# Mutating a nanobody against a nuclear transport factor 2 family protein

The target is a nuclear transport factor 2 family protein from the Terrabacteria group.

Target sequence: MTTEQAMKAALQHYIDGFNAGDAEAILSLFAEHATLEDPVGGPVREGRQAISEFCQRATASGAKLTLVAPITGSHSNAAAMAFIADTVRNGKRVNIQAIDVMTFDDSGKIASMRAYWGPEDLKIL

Starting nanobody, numbered sequentially: QVQLQESGGGLVQAGGSLRLSCAASGSISSNNMWTWYRQAPGKQREWVATMYFEEFLEYASSVEGRFTLSRDNAKNTVYLQMNSLKPEDTAVYYCNLVYGGTKYWGQGTQVTVSS

In silico complex, binder last:
């Protein structure tokens, strides 16, 4: 069972990886058979190849993630964060307000990630 | 309340093109997400492409550069233009619409690409 501090550190490393444009650092946080759903309701990416492709595309867009509150833990194997992503999509600068919820396996790797944001949470700048 | 109808599937030679359509019944606001999925026999359903909120497009790496999403707002229809088709693209293609917090699915359209 991973600790609350380890889970919070992993979410911070996820943010740091995006802000550094380091897709491999982000990918290394995920378990081999992890799932990634961004946004919730969209496609679910499963496994290291699919998640690697997501990380490469997302970092290539130059996304900058800024926390809007301290990272939040839980009484279980999950932690969450609220942030704003500034990025470019289809040639347009956008601001996305999102909440990521991550669960962790016993080795401290991300087992699942779900990113919550809907139509009203995306603003074209 | 919303129903989806796919069309445009069929048999085509490798290297050919097809255009799939997904038409929605009823009134749909701009706050929607359209996704194409495909499923070959004996395989898991695979994501193909998504259009968010009428503007933002994402494609699976296996189809990027060959497939293009577009829409006709007047007809509440999304199109998947499939070029440079390969036998590996053979599958039933499903349209999915997320609107108003609900997911709607079409019945699928068969695409078969012969070598």
């Amino acid at each position: 069972m991973t600790t609350e501090q380890a889970m919070k550190a992993a979410l911070q490393h996820y943010i740091d990886g995006f802000n550094a444009g380091d897709a491999e650092a982000i990918l290394s946080l995920f378990a081999e058979h992890a799932t990634l759903e961004d946004p919730v309701g969209g496609p679910v990416r499963e496994g290291r190849q699919a998640i690697s492709e997501f990380c490469q595309r997302a970092t290539a867009s130059g996304a900058k993630l800024t926390l809007v509150a301290p990272i939040t833990g839980s009484h279980s194997n999950a932690a969450a964060m609220a942030f704003i992503a500034d990025t470019v999509r289809n040639g347009k600068r956008v601001n996305i307000q999102a909440i990521d919820v991550m669960t962790f396996d016993d080795s401290g790797k991300i087992a699942s990630m779900r990113a919550y944001w809907g139509p009203e949470d995306l603003k074209i700048l | 309340q919303v129903q989806l109808q796919e069309s445009g599937g069929g048999l085509v030679q490798a290297g050919g093109s097809l255009r799939l359509s997904c038409a929605a019944s009823g009134s749909i606001s701009s706050n929607n997400m359209w996704t194409w999925y495909r499923q070959a026999p004996g395989k898991q359903r695979e994501w193909v492409a998504t259009m968010y909120f009428e503007e933002f497009l994402e494609y699976a790496s296996s189809v990027e550069g060959r497939f293009t999403l577009s829409r006709d707002n007047a007809k509440n229809t999304v199109y998947l233009q499939m070029n440079s088709l390969k036998p590996e693209d053979t599958a039933v293609y499903y349209c999915n619409l997320v609107y108003g917090g609900t997911k709607y699915w079409g019945q699928g359209t068969q695409v078969t690409v012969s070598s």

All structures and binding effects here are computed rather than measured.

## Candidate 1

How would binding shift if the nanobody took on N31L/F56L/L57V?

Result: It would probably not shift, so the starting design remains the running best. Leu31 rests on target Pro119, as asparagine did. Phe56 spanned target Arg89, Asn90, Lys92, Val94, Leu122 and Ile124, whereas the smaller leucine keeps only Val94 and Leu122. Position 57 loses its backbone hydrogen bond to target Asn90. A new contact between binder Tyr52 and target Trp117 may offset these losses.

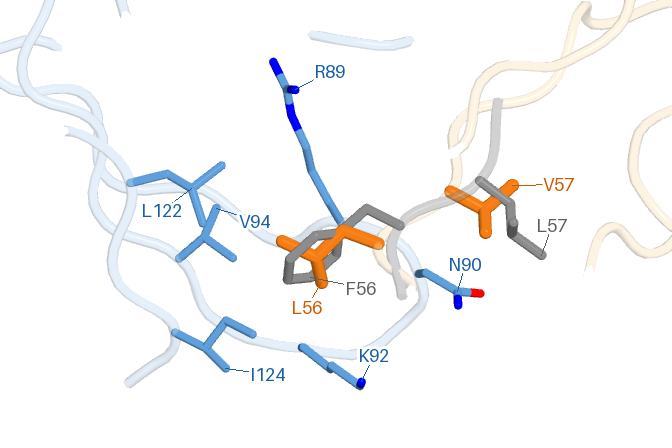
F56L/L57V near target Asn90, Val94 and Leu122, with old side chains gray, new ones orange and target residues blue. Dashes in these pictures mark polar contacts in a single prediction; the text counts only contacts that most of the models share.

## Candidate 2

Does M33R/F53V/E55D disrupt association with the target?

Result: Yes, association is predicted to be severely disrupted. Originally, binder Met33 lies against target Pro39 and Gly42, Phe53 covers target Trp117, Pro119 and Leu122, and Glu55 forms a salt bridge with target Lys92. The variant cannot be placed reliably, though a charged arginine plausibly suits the proline and glycine surface poorly.

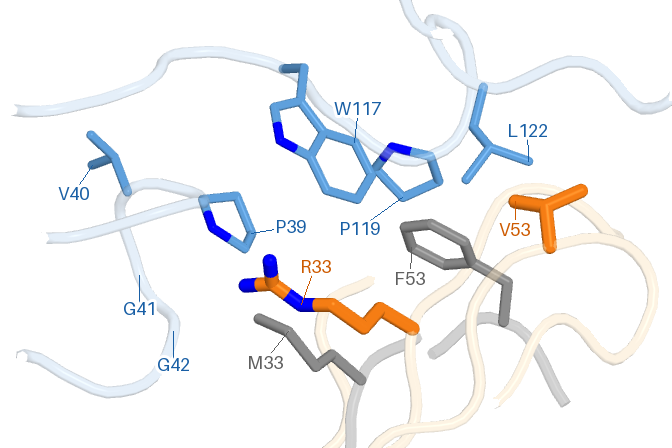
M33R/F53V near target Pro39, Gly42, Trp117 and Pro119.

## Candidate 3

Does M33Y/F53Y raise binding?

Result: It doesn't; predicted binding falls sharply, and no dependable pose emerges. Tyrosine replaces the flexible Met33 with a rigid ring and adds a hydroxyl to Phe53. Either might fit badly against the largely nonpolar patches at target Pro39 and Pro119.

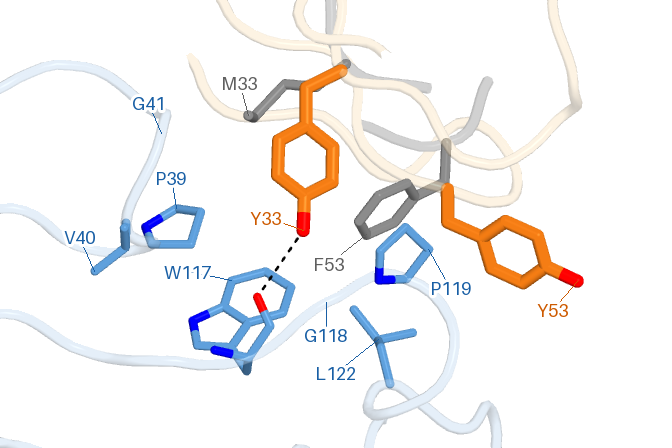
M33Y/F53Y near target Pro39, Trp117 and Pro119.

## Candidate 4

Judge the F53Y/E58R variant: does binding drop?

Result: Yes, it drops steeply in the prediction, leaving the pose uncertain. Binder Glu58 had a salt bridge with target Arg45, which an arginine would likely repel. Tyr53 also appeared in the previous candidate, so it too may contribute.

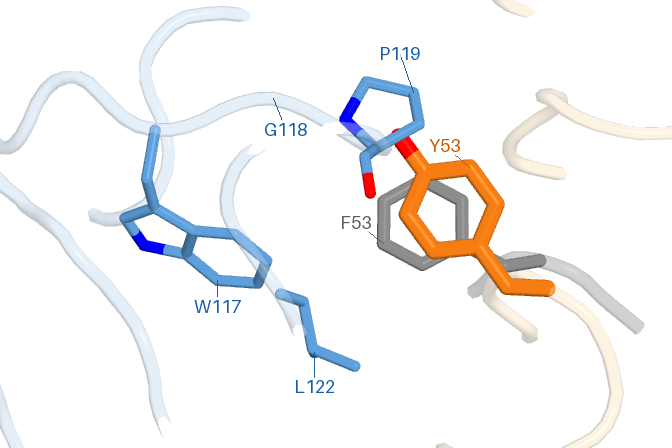
F53Y laid onto the earlier design's pose, beside target Trp117, Pro119 and Leu122.

## Candidate 5

Is binding preserved, improved or reduced following F53A/E54L/Y59Q?

Result: Predicted binding is improved, and this becomes the running best. Ala53 keeps only target Pro119 from the phenylalanine's contacts. However, Leu54 reaches target Leu122 and Ile124, where glutamate made no lasting contact, and binder Tyr52 picks up target Trp117. Nonpolar coverage seems to be redistributed among neighbors.

Gln59 only grazes target Arg57, losing the backbone hydrogen bond Tyr59 made. That arginine now meets binder Trp47 and forms a salt bridge with Glu58. The gain comes despite binder Glu55 losing its salt bridge, and Leu57 and Ser61 their hydrogen bonds. No single mutation can be credited.

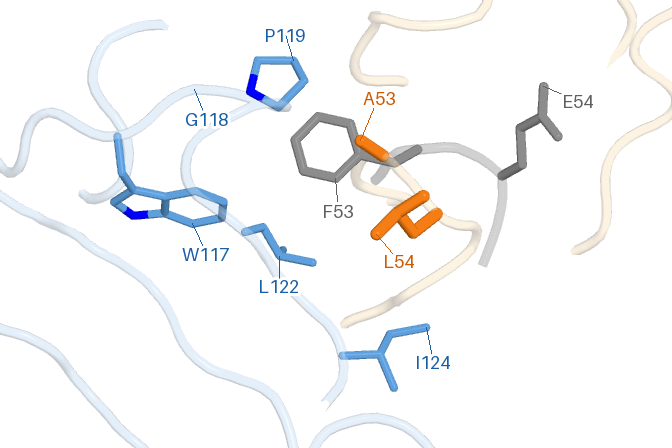
F53A/E54L beside target Trp117, Pro119, Leu122 and Ile124.

## Candidate 6

How would binding shift with M33G/Y52W/L57I?

Result: It would likely weaken greatly, and the model finds no convincing pose. In the running best, Met33 and Tyr52 both contact target Pro39, while Leu57 leans on target Asn90. Glycine removes one side chain from that proline and tryptophan enlarges the other, possibly spoiling the fit.

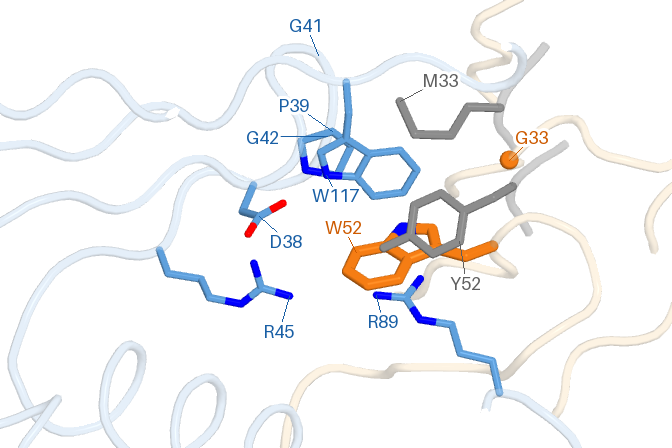
Y52W/M33G near target Pro39, Gly42 and Trp117.

## Candidate 7

Does M33T/L54G disrupt association?

Result: Yes, a major disruption is predicted, with no trustworthy pose. Threonine may be too short to replace methionine against target Pro39 and Gly42, and glycine has no side chain to offer target Leu122 and Ile124. Two nonpolar contacts are probably weakened at once.

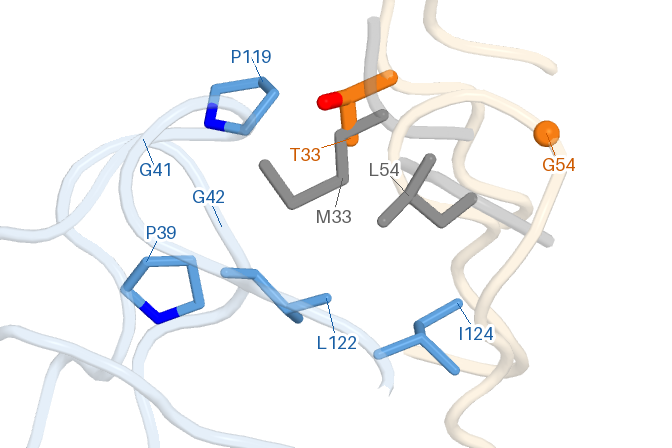
M33T/L54G near target Pro39, Gly42, Leu122 and Ile124.

## Candidate 8

Does T50H/Y52I raise binding?

Result: It doesn't; it lowers predicted binding substantially. Binder Thr50 only brushed target Pro43, while Tyr52 lay against target Pro39 and Trp117. The new pose is unresolved, but isoleucine lacks the flat ring that suits proline and tryptophan, and histidine may add unwelcome bulk.

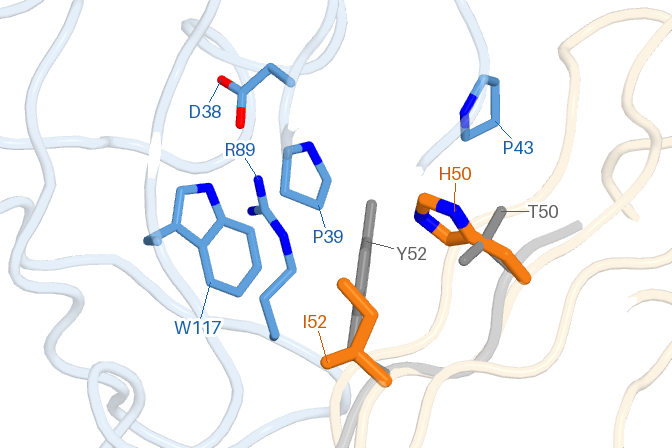
Y52I/T50H near target Pro39, Pro43 and Trp117.

## Candidate 9

Judge the Y52S/K103R variant: does binding drop?

Result: Yes, it is expected to drop, and its placement is uncertain. Arginine retains the charge of Lys103, which rests on target Gly41 from CDR3. Serine discards the ring of Tyr52, making it the likelier cause, although the two are not tested separately.

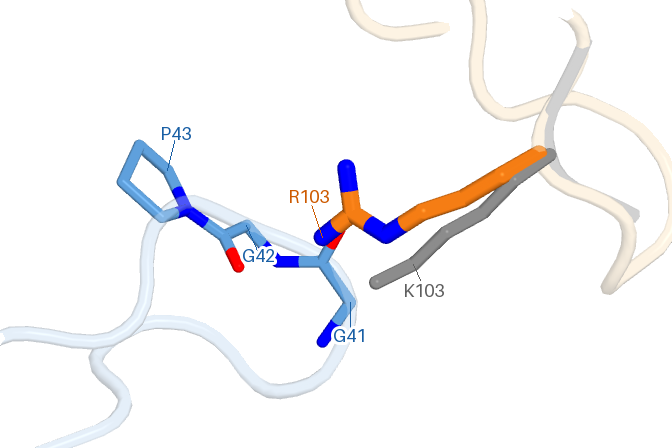
K103R laid onto the earlier design's pose, beside target Gly41, Gly42 and Pro43.

## Candidate 10

Is binding preserved, improved or reduced following L54M/E55Y?

Result: It is reduced in the model. Met54 makes no stable contact where leucine met target Leu122 and Ile124. Tyr55 reaches target Ile124, whereas glutamate only skimmed Asn90, but this apparently fails to compensate. Binder Ala53 also leaves target Pro119, and Glu58 loses its salt bridge with target Arg57.

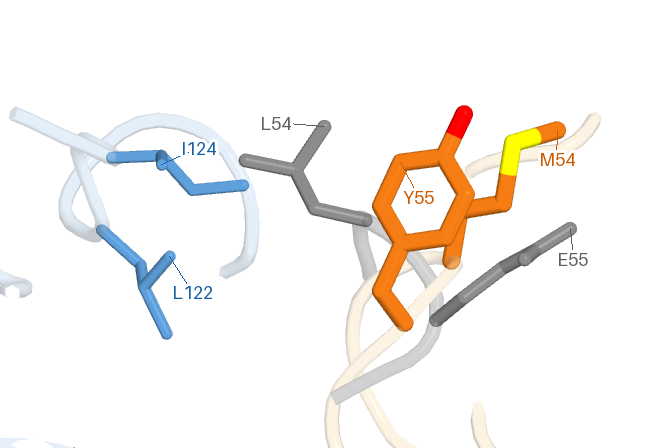
E55Y/L54M beside target Leu122 and Ile124.

## Candidate 11

How would binding shift with F56K/L57H?

Result: It would likely weaken markedly, with no reliable pose. Binder Phe56 sat against target Arg89, Val94 and Leu122, so lysine would bring a positive charge to nonpolar residues and an arginine. That is a plausible mismatch, though the effect of histidine beside target Asn90 is unknown.

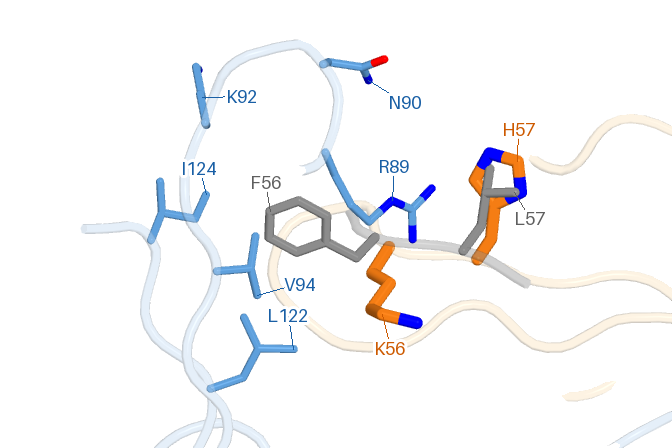
F56K/L57H near target Arg89, Asn90, Val94 and Leu122.

## Candidate 12

Does T35P/Y52Q disrupt association?

Result: Yes, the prediction is for weaker association and an unsettled pose. Binder Thr35 hardly reached target Pro43, but proline could distort the nanobody's own backbone. Glutamine also replaces the aromatic face that Tyr52 presented to target Pro39 and Trp117.

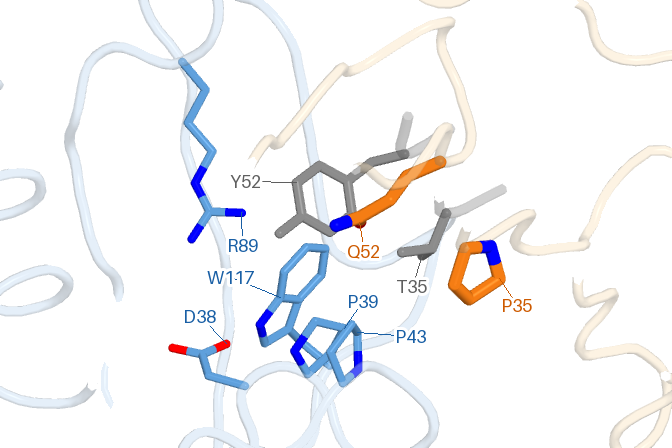
Y52Q/T35P near target Pro39, Pro43 and Trp117.

## Candidate 13

Does N31M/F56I raise binding?

Result: It does in the prediction, and this becomes the running best. The longer Met31 keeps target Pro119 and extends to Glu120. Ile56 retains target Arg89, Val94 and Leu122 while adding Lys92 and Ile124. Its branched shape may nest well among these nonpolar residues and the carbon stems of the charged ones. Binder Leu57 regains its backbone hydrogen bond to target Asn90, and Glu58 now also presses against target Arg57. Either mutation could be responsible.

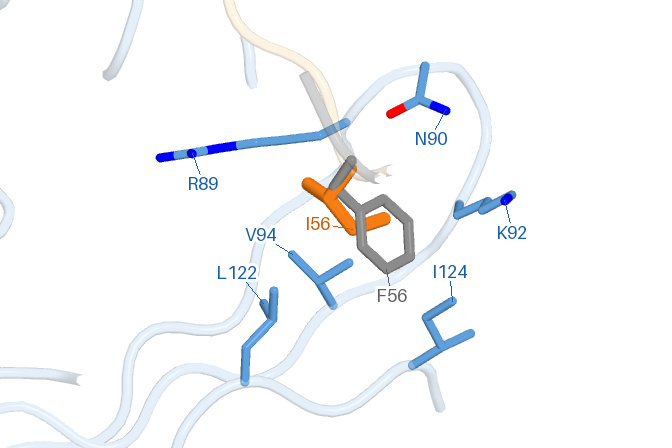
F56I among target Arg89, Lys92, Val94, Leu122 and Ile124.

## Candidate 14

Judge the L57F/T102R variant: does binding drop?

Result: No, predicted binding climbs, making this the running best. Like leucine, Phe57 lies against target Asn90 and hydrogen bonds to it through the backbone. Position 102 has no persistent target contact before or after. Binder Ala53 loses target Pro119, and Glu58 loses its packing against target Arg57 while keeping the salt bridge. The contacts do not explain the gain.

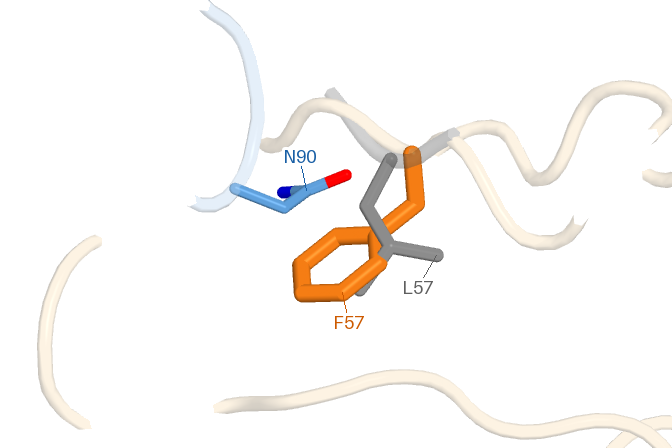
L57F beside target Asn90.

## Candidate 15

Is binding preserved, improved or reduced following E58D/Q59Y?

Result: Computed binding is reduced. Binder Glu58 formed salt bridges with target Arg45, Arg57 and Arg89, but aspartate keeps only Arg57, probably because it is shorter. Tyr59, like glutamine, scarcely meets that arginine, and binder Ser61 loses its hold on target Glu53. Renewed contacts from binder Ala53 and Leu54 to target Pro119 and Leu122 seem insufficient to compensate.

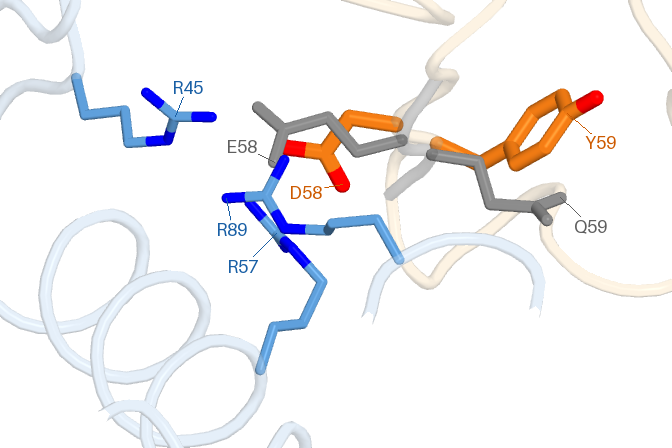
E58D/Q59Y near target Arg45, Arg57 and Arg89.

## Candidate 16

How would binding shift with Y52T/V98T?

Result: It would likely weaken a great deal. Thr52 keeps target Trp117 but loses Pro39. Binder Met31 also loses target Glu120, and Ile56 loses target Lys92 and Val94, suggesting a wider loosening. There are gains: Thr98 packs against target Gly41 and hydrogen bonds to its backbone, where valine only grazed it. Binder Met33 reaches that glycine too, and Ala53 returns to target Pro119, but these appear not to cover the losses.

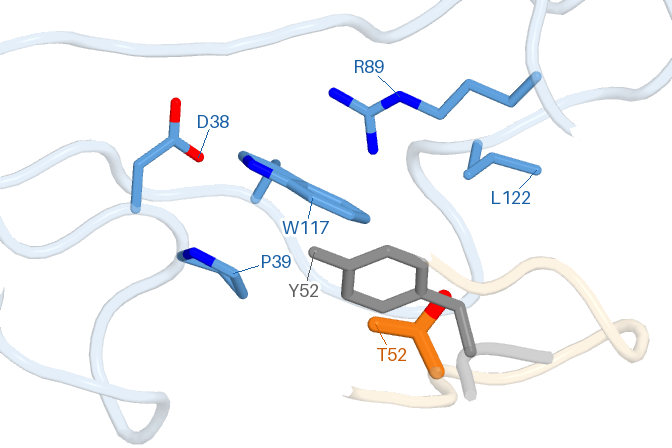
Y52T near target Pro39 and Trp117.

## What does this target want from a binder?

The best design is candidate 14, which carries N31M/F53A/E54L/F56I/L57F/Y59Q/T102R. It has a confidently modelled interface and is predicted to bind far better than the starting nanobody.

Final sequence: QVQLQESGGGLVQAGGSLRLSCAASGSISSMNMWTWYRQAPGKQREWVATMYALEIFEQASSVEGRFTLSRDNAKNTVYLQMNSLKPEDTAVYYCNLVYGGRKYWGQGTQVTVSS

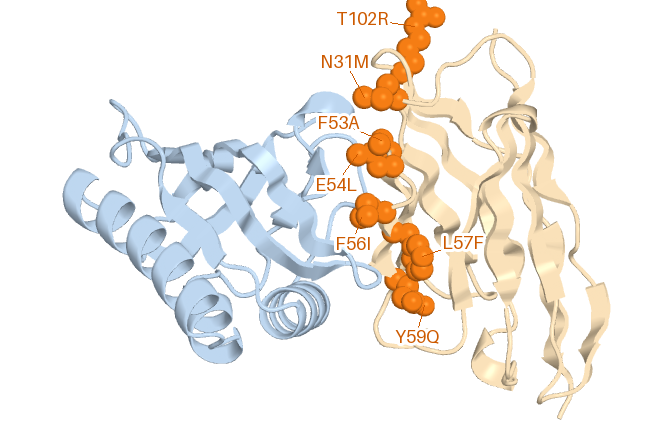
The final complex, with the target pale blue, the binder pale orange and side chains that differ from the start as orange spheres.

The predictions favor nonpolar coverage of the target's Val94, Leu122 and Ile124 patch, supplied by binder Ile56 and, at Ile124, Leu54. A large ring at binder position 53 is dispensable in this setting. They also favor Met33 and Tyr52 around target Pro39, with the tyrosine reaching Trp117. Every candidate replacing either is predicted to bind worse, though each carries other mutations too.

The main charged contact is binder Glu58, whose negative charge and length suit the three target arginines. Around it, binder Trp47 meets target Pro43 and Arg57, Phe57 hydrogen bonds through its backbone to target Asn90, and Ser61 does likewise to target Glu53. Elsewhere, binder Met31 covers target Pro119 and Glu120, Tyr37 meets target Pro43, and Lys103 rests on target Gly41.

With the caution that all mutations were tested in groups, the predictions favor avoiding positive charge at binder positions 33, 56 and 58, a shorter acid at 58, and small or nonaromatic replacements for Tyr52.